Student: How does a small binder hold a site where leucines and aromatic rings lie among charged side chains, spread over helices and a short strand? The target is a ParD family antitoxin of a type II toxin-antitoxin system from Cyanophyceae, and the design is a 72-residue minibinder.

The target sequence: MNVILAIPEDLQTYIESQIKAGAYTSAVEYFLDLVQQDRHRKQAQVKLENLLQEGLDSDSEPVTAEYWQNLRASIQ

The starting binder: SKEILGRAKGIKGSKALAVYIAERGVEALSRLSKERIDKLLEVIKEVRELADKDPDGKEIVDEIEKALKAAQ

Here is the predicted structure of the unmutated complex.
Amino acid sequence: MNVILAIPEDLQTYIESQIKAGAYTSAVEYFLDLVQQDRHRKQAQVKLENLLQEGLDSDSEPVTAEYWQNLRASIQ
Amino acid sequence: SKEILGRAKGIKGSKALAVYIAERGVEALSRLSKERIDKLLEVIKEVRELADKDPDGKEIVDEIEKALKAAQ
Repeated sequence: MNVILAIPEDLQTYIESQIKAGAYTSAVEYFLDLVQQDRHRKQAQVKLENLLQEGLDSDSEPVTAEYWQNLRASIQ
Repeated sequence: SKEILGRAKGIKGSKALAVYIAERGVEALSRLSKERIDKLLEVIKEVRELADKDPDGKEIVDEIEKALKAAQ
């Protein structure tokens, strides 16, 4: 897919500064990185929502002290 | 033999939230809607009594609740 963008002058200066600060080789590389960051964030939110719904749909389950100890180890 | 502290709904949800925060940071919570934050707080309520029976559980749930309330 090819896209042509008409960028207002006030944004051109900002975009050029971001390209330099982020060590990008082009505006295209910068834009694609922004899109990928947005996609990754949205995917993480969907994953969280799916896991929450799965947990709420399940029956209650037994919990041991080992469960909490293992969870703490996994998030550090 | 493993000692059972009790039974709870929402335990998988609280685990998912703990992992989410650890992987993405507490600042990621500010991007969630208020409705989602409120639902997450209700999940924490459902596991609170059970988590408080264990020092690691209490600490984990305390940190999660603090992060959620800050994001409200």

Tutor: It has to cover the greasy groups while leaving the polar ones with partners or water. All structures and binding outcomes here are computed predictions, with no experimental measurement behind them. Each mutant carries swaps in the binder and is compared with the current lead, the best design so far.

Student: Binder Leu50 rests against target Val63. What does L50W do?

Tutor: It scores below the starting design. No reliable bound arrangement emerges, so the new contacts are unknown, but tryptophan may be too bulky beside the target's strand.

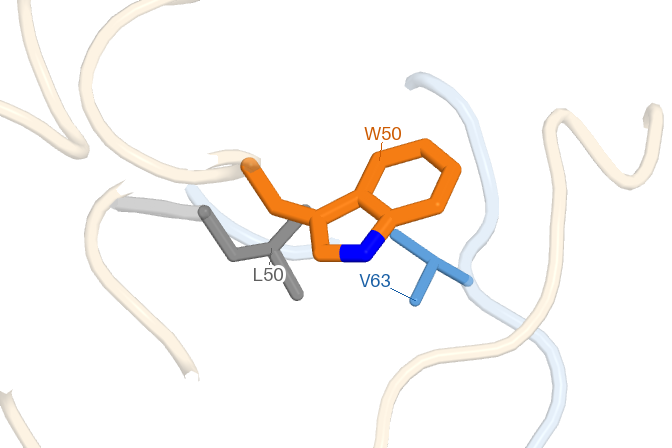
L50W beside target Val63, with the old side chain gray, the new one orange and target residues blue. The close-ups each come from a single predicted structure, whose polar contacts are dashed; some don't hold up in repeat predictions, and the text doesn't count them.

Student: What about L17F/D54M? Leu17 grazes target Leu48, and Asp54, in a binder loop, lies against target Trp68.

Tutor: Predicted binding is greatly reduced, and the binder's placement is uncertain. Crowding by phenylalanine or loss of the loop's aspartate could be responsible.

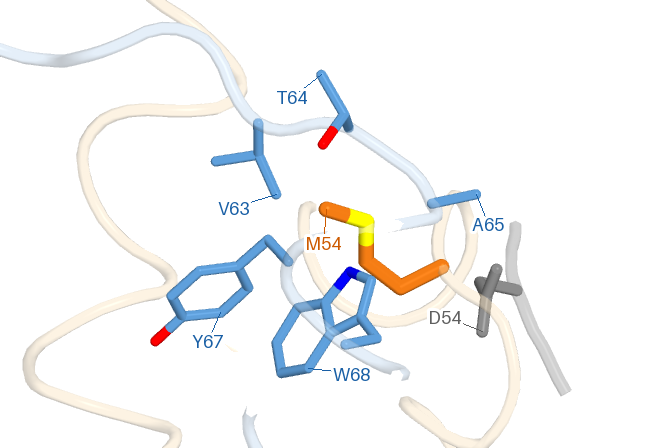
D54M laid onto the lead's pose, near target Val63, Ala65 and Trp68.

Student: Y20S/L40N changes Tyr20, which touches target Ala44 and Leu48, and Leu40, which touches target Leu52.

Tutor: That mutant ranks far lower, with no dependable model of the complex. Both swaps put small polar groups opposite a nonpolar helix face, so either could hurt.

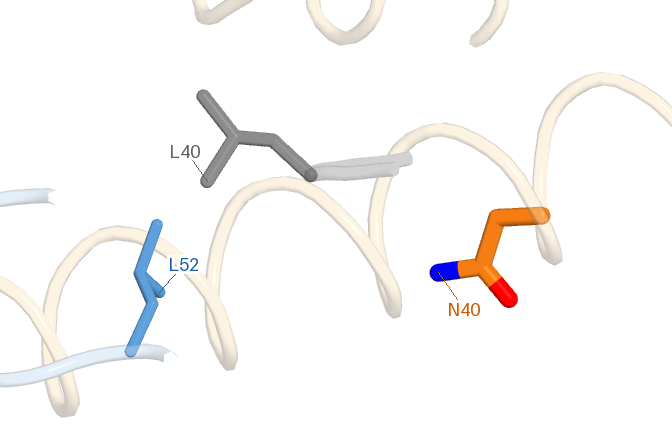
L40N overlaid on the lead's pose, beside target Leu52.

Student: Y20E/L32M replaces the same tyrosine, along with Leu32, which brushes target Gln45 and Leu48 from a loop.

Tutor: It scores below the current lead, and its contacts are unresolved. A charge near target Leu48 is plausibly costly, though methionine's share is unknown.

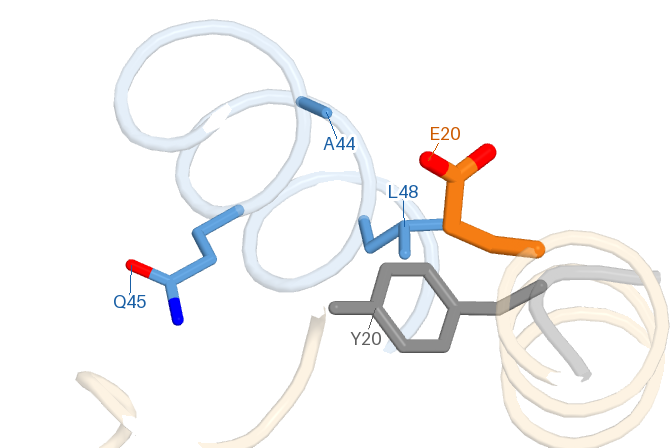
Y20E with target Ala44, Gln45 and Leu48.

Student: And D54E alone, at the loop position against target Trp68?

Tutor: It is predicted to diminish binding and gives no trustworthy pose. Since the charge is kept, aspartate's shorter reach may suit this loop.

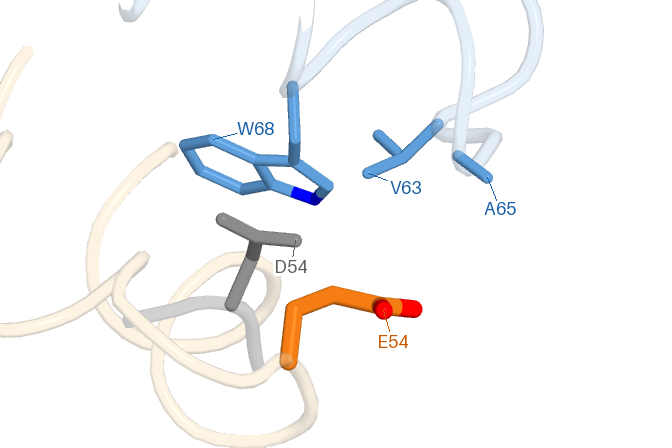
D54E with target Val63, Ala65 and Trp68.

Student: In K12R/R36Q, the old Lys12 touches target Glu61, and Arg36 forms a salt bridge with target Glu49. How does it fare?

Tutor: It ranks lower, and the binder cannot be placed with confidence. Neutral glutamine cannot keep that salt bridge, a possible cause, but the new arginine may also contribute.

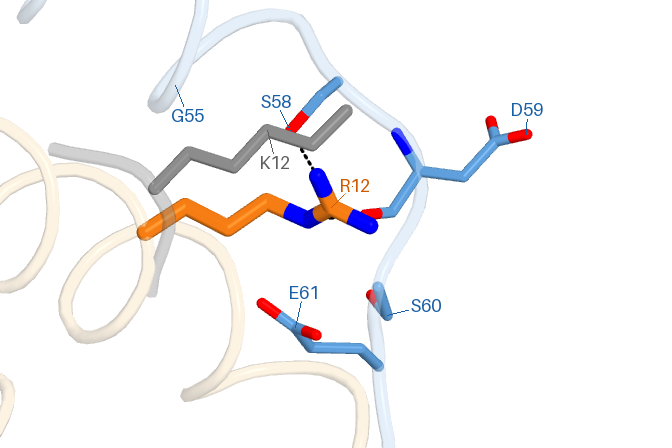
K12R near target Ser58, Asp59, Ser60 and Glu61.

Student: What if D54Y puts an aromatic ring where aspartate meets target Trp68?

Tutor: Predicted binding is reduced, with no clear pose to show any ring stacking. Methionine, glutamate and tyrosine are all larger than aspartate, which suggests limited room or a preferred loop shape.

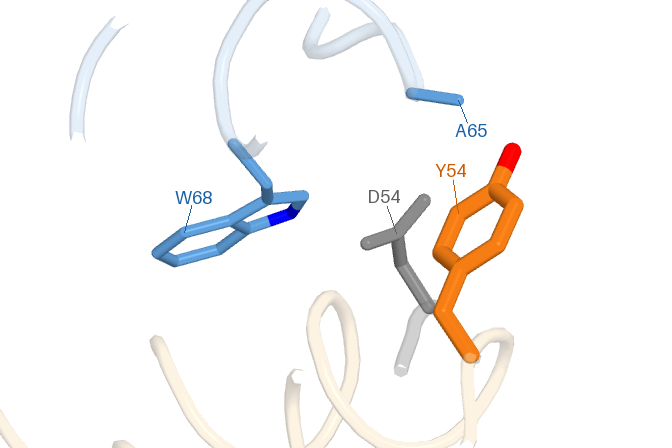
D54Y superimposed on the lead's pose, by target Ala65 and Trp68.

Student: How about L5Q/A51V? Leu5 pairs its backbone with target Val63 and touches target Thr64 and Ala65, while Ala51 sits against target Trp68.

Tutor: It scores far below the current lead, and its interface is uncertain. Glutamine may weaken nonpolar packing along the strand, or branched valine may crowd the tryptophan.

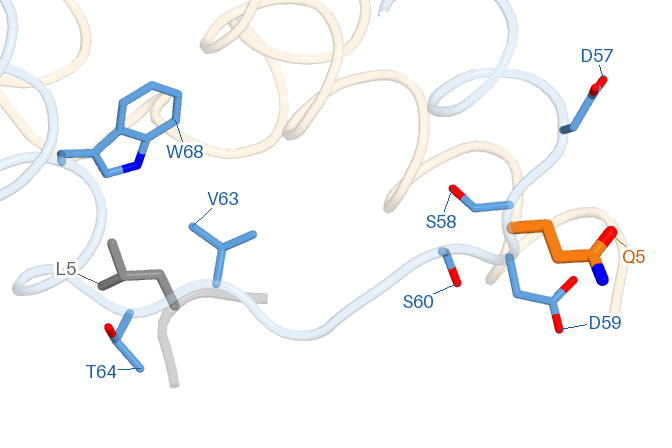
L5Q laid onto the lead's pose, with target residues including Val63, Thr64 and Trp68.

Student: I4N/A51I changes that alanine too, plus Ile4, which leans on target Pro62.

Tutor: This also ranks far lower, without a credible docking. Both mutants with a branched residue at binder position 51 do badly, hinting at tight space, but neither isolates it. Asparagine could also spoil the greasy contact with proline.

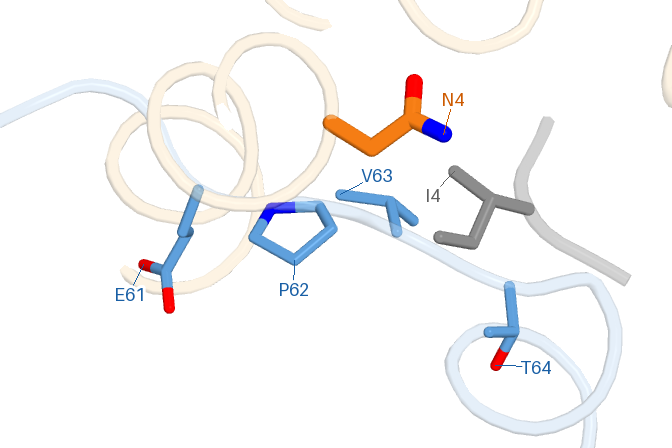
I4N overlaid on the lead's pose, along target Glu61 through Thr64.

Student: Consider R7Y/I11L. Arg7, on the binder's strand, hydrogen-bonds to the backbone of target Ser60 and lies along target Ser60, Glu61 and Pro62. Ile11 touches target Glu61, Val63, Tyr67 and Trp68.

Tutor: Predicted binding is improved, and this becomes the current lead. Tyr7 keeps target Glu61 and Pro62 but gives up Ser60. Leu11 retains target Val63 and Tyr67, including its own backbone's hydrogen bond to that tyrosine. The shorter contact list doesn't explain the gain, though a ring may sit well against proline, or leucine may better suit the binder's first helix.

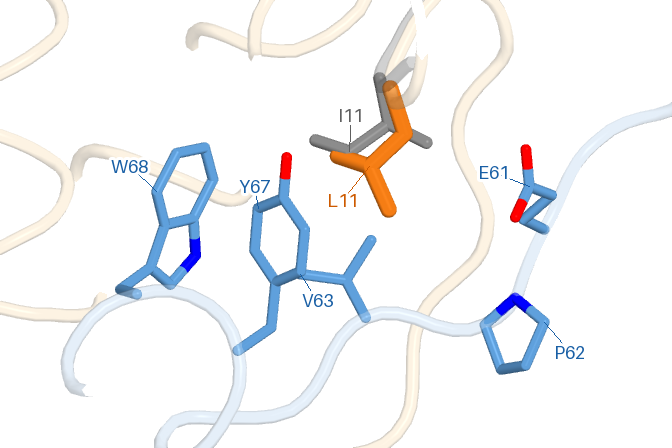
I11L among target Glu61, Pro62, Val63, Tyr67 and Trp68.

Student: On that background, what does K12R/L50K do to the positions facing target Glu61 and Val63?

Tutor: The pair is predicted to diminish binding sharply, leaving the pose in doubt. Burying lysine's charge against valine would be costly, although K12R now appears in two lower-ranking mutants and may share the blame.

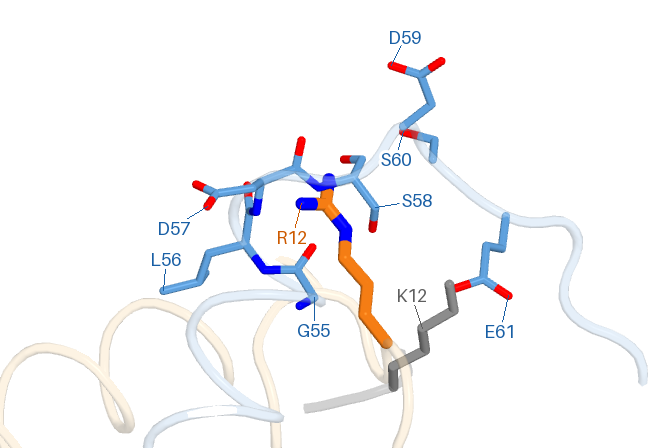
K12R placed on the lead's pose, near target Gly55 through Glu61.

Student: And V47M/I60D? Val47 has no consistent target contact, while Ile60 nestles against target Leu71 and Arg72.

Tutor: It scores far below the current lead, with no reliable contacts to inspect. Aspartate could in principle pair with arginine, but probably cannot replace isoleucine's nonpolar surface. Methionine might separately disturb the binder's fold.

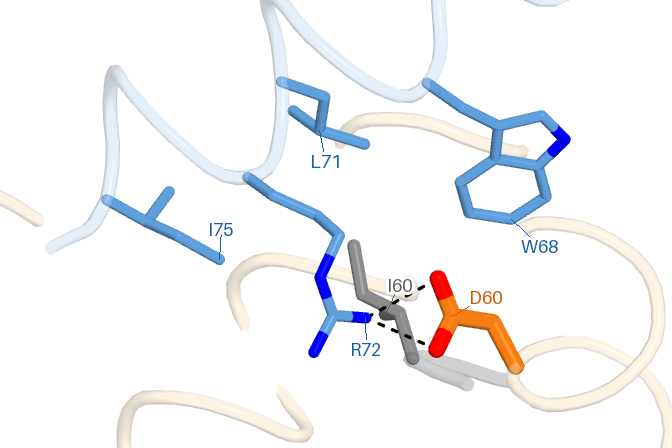
I60D with target Trp68, Leu71, Arg72 and Ile75.

Student: L40A shortens the leucine in the binder's third helix that meets target Leu52. What happens?

Tutor: Predicted binding is greatly improved, making this the current lead. Ala40 still touches target Leu52, and binder Leu17 now reaches it too. Binder Lys12 gains a salt bridge with target Glu54, and binder Lys39 meets target Glu49. A smaller side chain seemingly lets the helices settle together. The earlier asparagine is also smaller than leucine, but it is polar, less suited to a helix, and comes paired with Y20S.

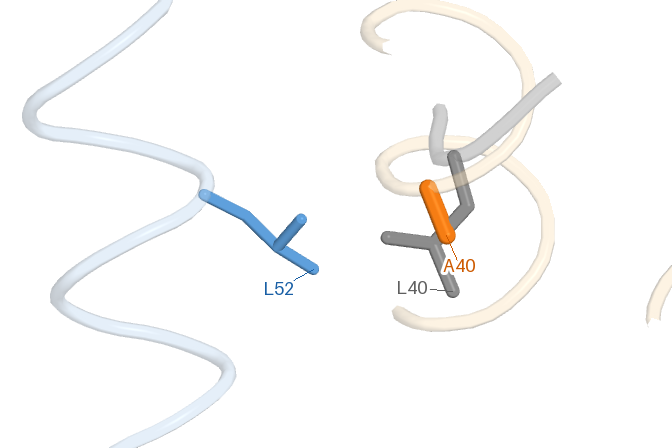
L40A beside target Leu52.

Student: In this lead, binder Lys9 touches target Ser60, and binder Glu42 touches target Leu56. What about K9L/E42G?

Tutor: It ranks far lower, and no convincing complex is predicted. Glycine removes a side chain and may loosen the helix, while leucine may be ill suited to polar loop surroundings.

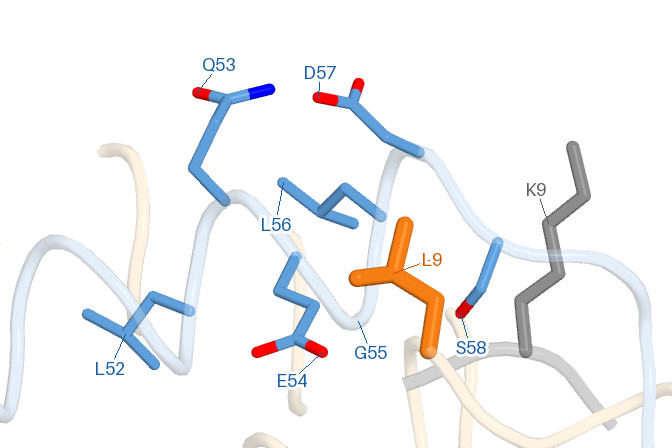
K9L laid onto the lead's pose, near target Leu52 through Ser58.

Student: L50P/D56I replaces the leucine on target Val63, and also Asp56, which touches target Trp68 and forms a salt bridge with target Arg72.

Tutor: It scores above the current lead and takes its place. Pro50 keeps the contact with target Val63. Ile56 loses the salt bridge but lies against target Trp68, Gln69 and Arg72, so nonpolar coverage may outweigh the lost charge pair. Proline often disrupts helices, yet here it avoids tryptophan's bulk and lysine's charge. Neither swap can be credited alone.

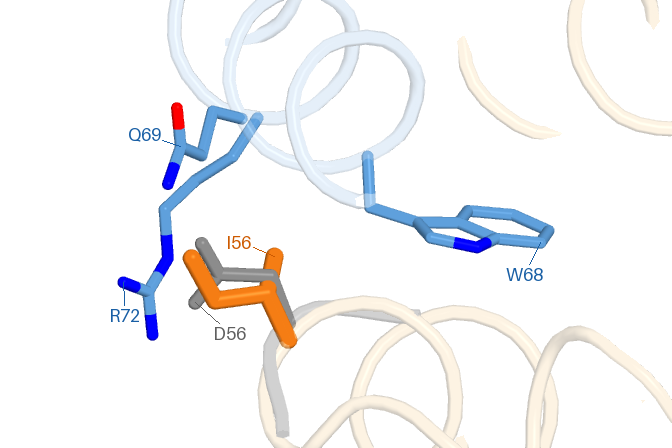
D56I with target Trp68, Gln69 and Arg72.

Student: What of Y20E/G57F? Tyr20 covers target Ala44 and Leu48, and Gly57 only skims target Trp68.

Tutor: Predicted binding is much reduced, and the binder sits differently. Glu20 has no lasting target contact, while Phe57 lands on target Ala44, Gln45 and Leu48. Perhaps the new ring doesn't fit near the tryptophan and takes the patch that tyrosine vacates.

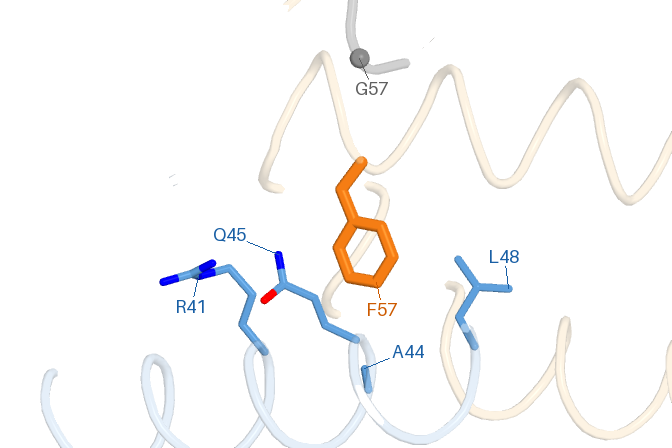
G57F with the old binder laid onto the new pose, by target Arg41, Ala44, Gln45 and Leu48.

Student: Y20S/R31K changes that tyrosine and Arg31, which lies against the like-charged target Arg41.

Tutor: The mutant ranks lower. Ser20 scarcely reaches target Leu48, and Lys31 leaves a positive charge near target Arg41. Binder Arg36 also loses its packing against target Gln45, and binder Lys39 its salt bridge with target Glu49. Every mutant lacking Tyr20 falls behind, suggesting that the ring matters, though it is never swapped alone.

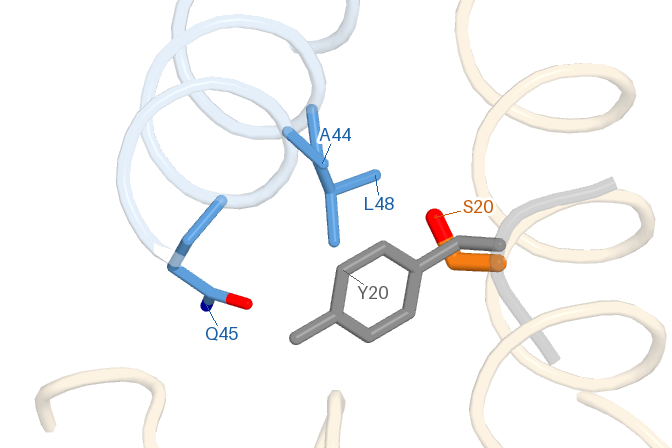
Y20S with target Ala44, Gln45 and Leu48.

Student: Which design ranks highest overall?

Tutor: The one carrying R7Y/I11L/L40A/L50P/D56I, which scores far above the start and has a confidently predicted interface.

Its sequence: SKEILGYAKGLKGSKALAVYIAERGVEALSRLSKERIDKALEVIKEVREPADKDPIGKEIVDEIEKALKAAQ

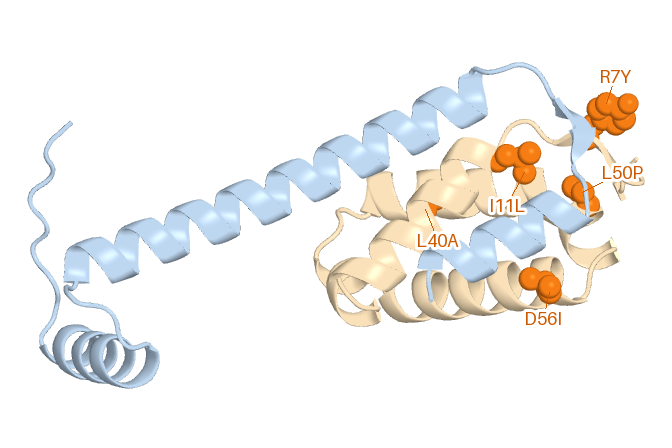
The whole final complex, with the target pale blue, the binder pale orange and side chains that differ from the start as orange spheres.

Student: So what does this target want from a binder?

Tutor: The predictions favor a binder strand whose backbone, at Leu5, Gly6 and Ala8, pairs with target Glu61 and Val63. Around it, nonpolar or aromatic side chains at binder positions 4, 7, 11 and 50 cover target Pro62, Val63 and Tyr67.

Along the target helix bearing Leu48 and Leu52, they favor the binder's aromatic Tyr20, nonpolar Leu17 and small Ala40, the only gain traced to a single swap. Nearby, binder Lys12, Arg36 and Lys39 supply positive partners for target Glu54 and Glu49. Around target Trp68, Leu71 and Arg72, they favor the binder's small Ala51, short Asp54 and nonpolar Ile56 and Ile60.

They disfavor tryptophan at binder position 50 and longer side chains at 54. Less certainly, since the evidence comes from paired swaps, they disfavor bulk at 51 or 57, loss of the ring at 20, and polar or charged replacements for the nonpolar contacts at 4, 5, 40, 50 and 60.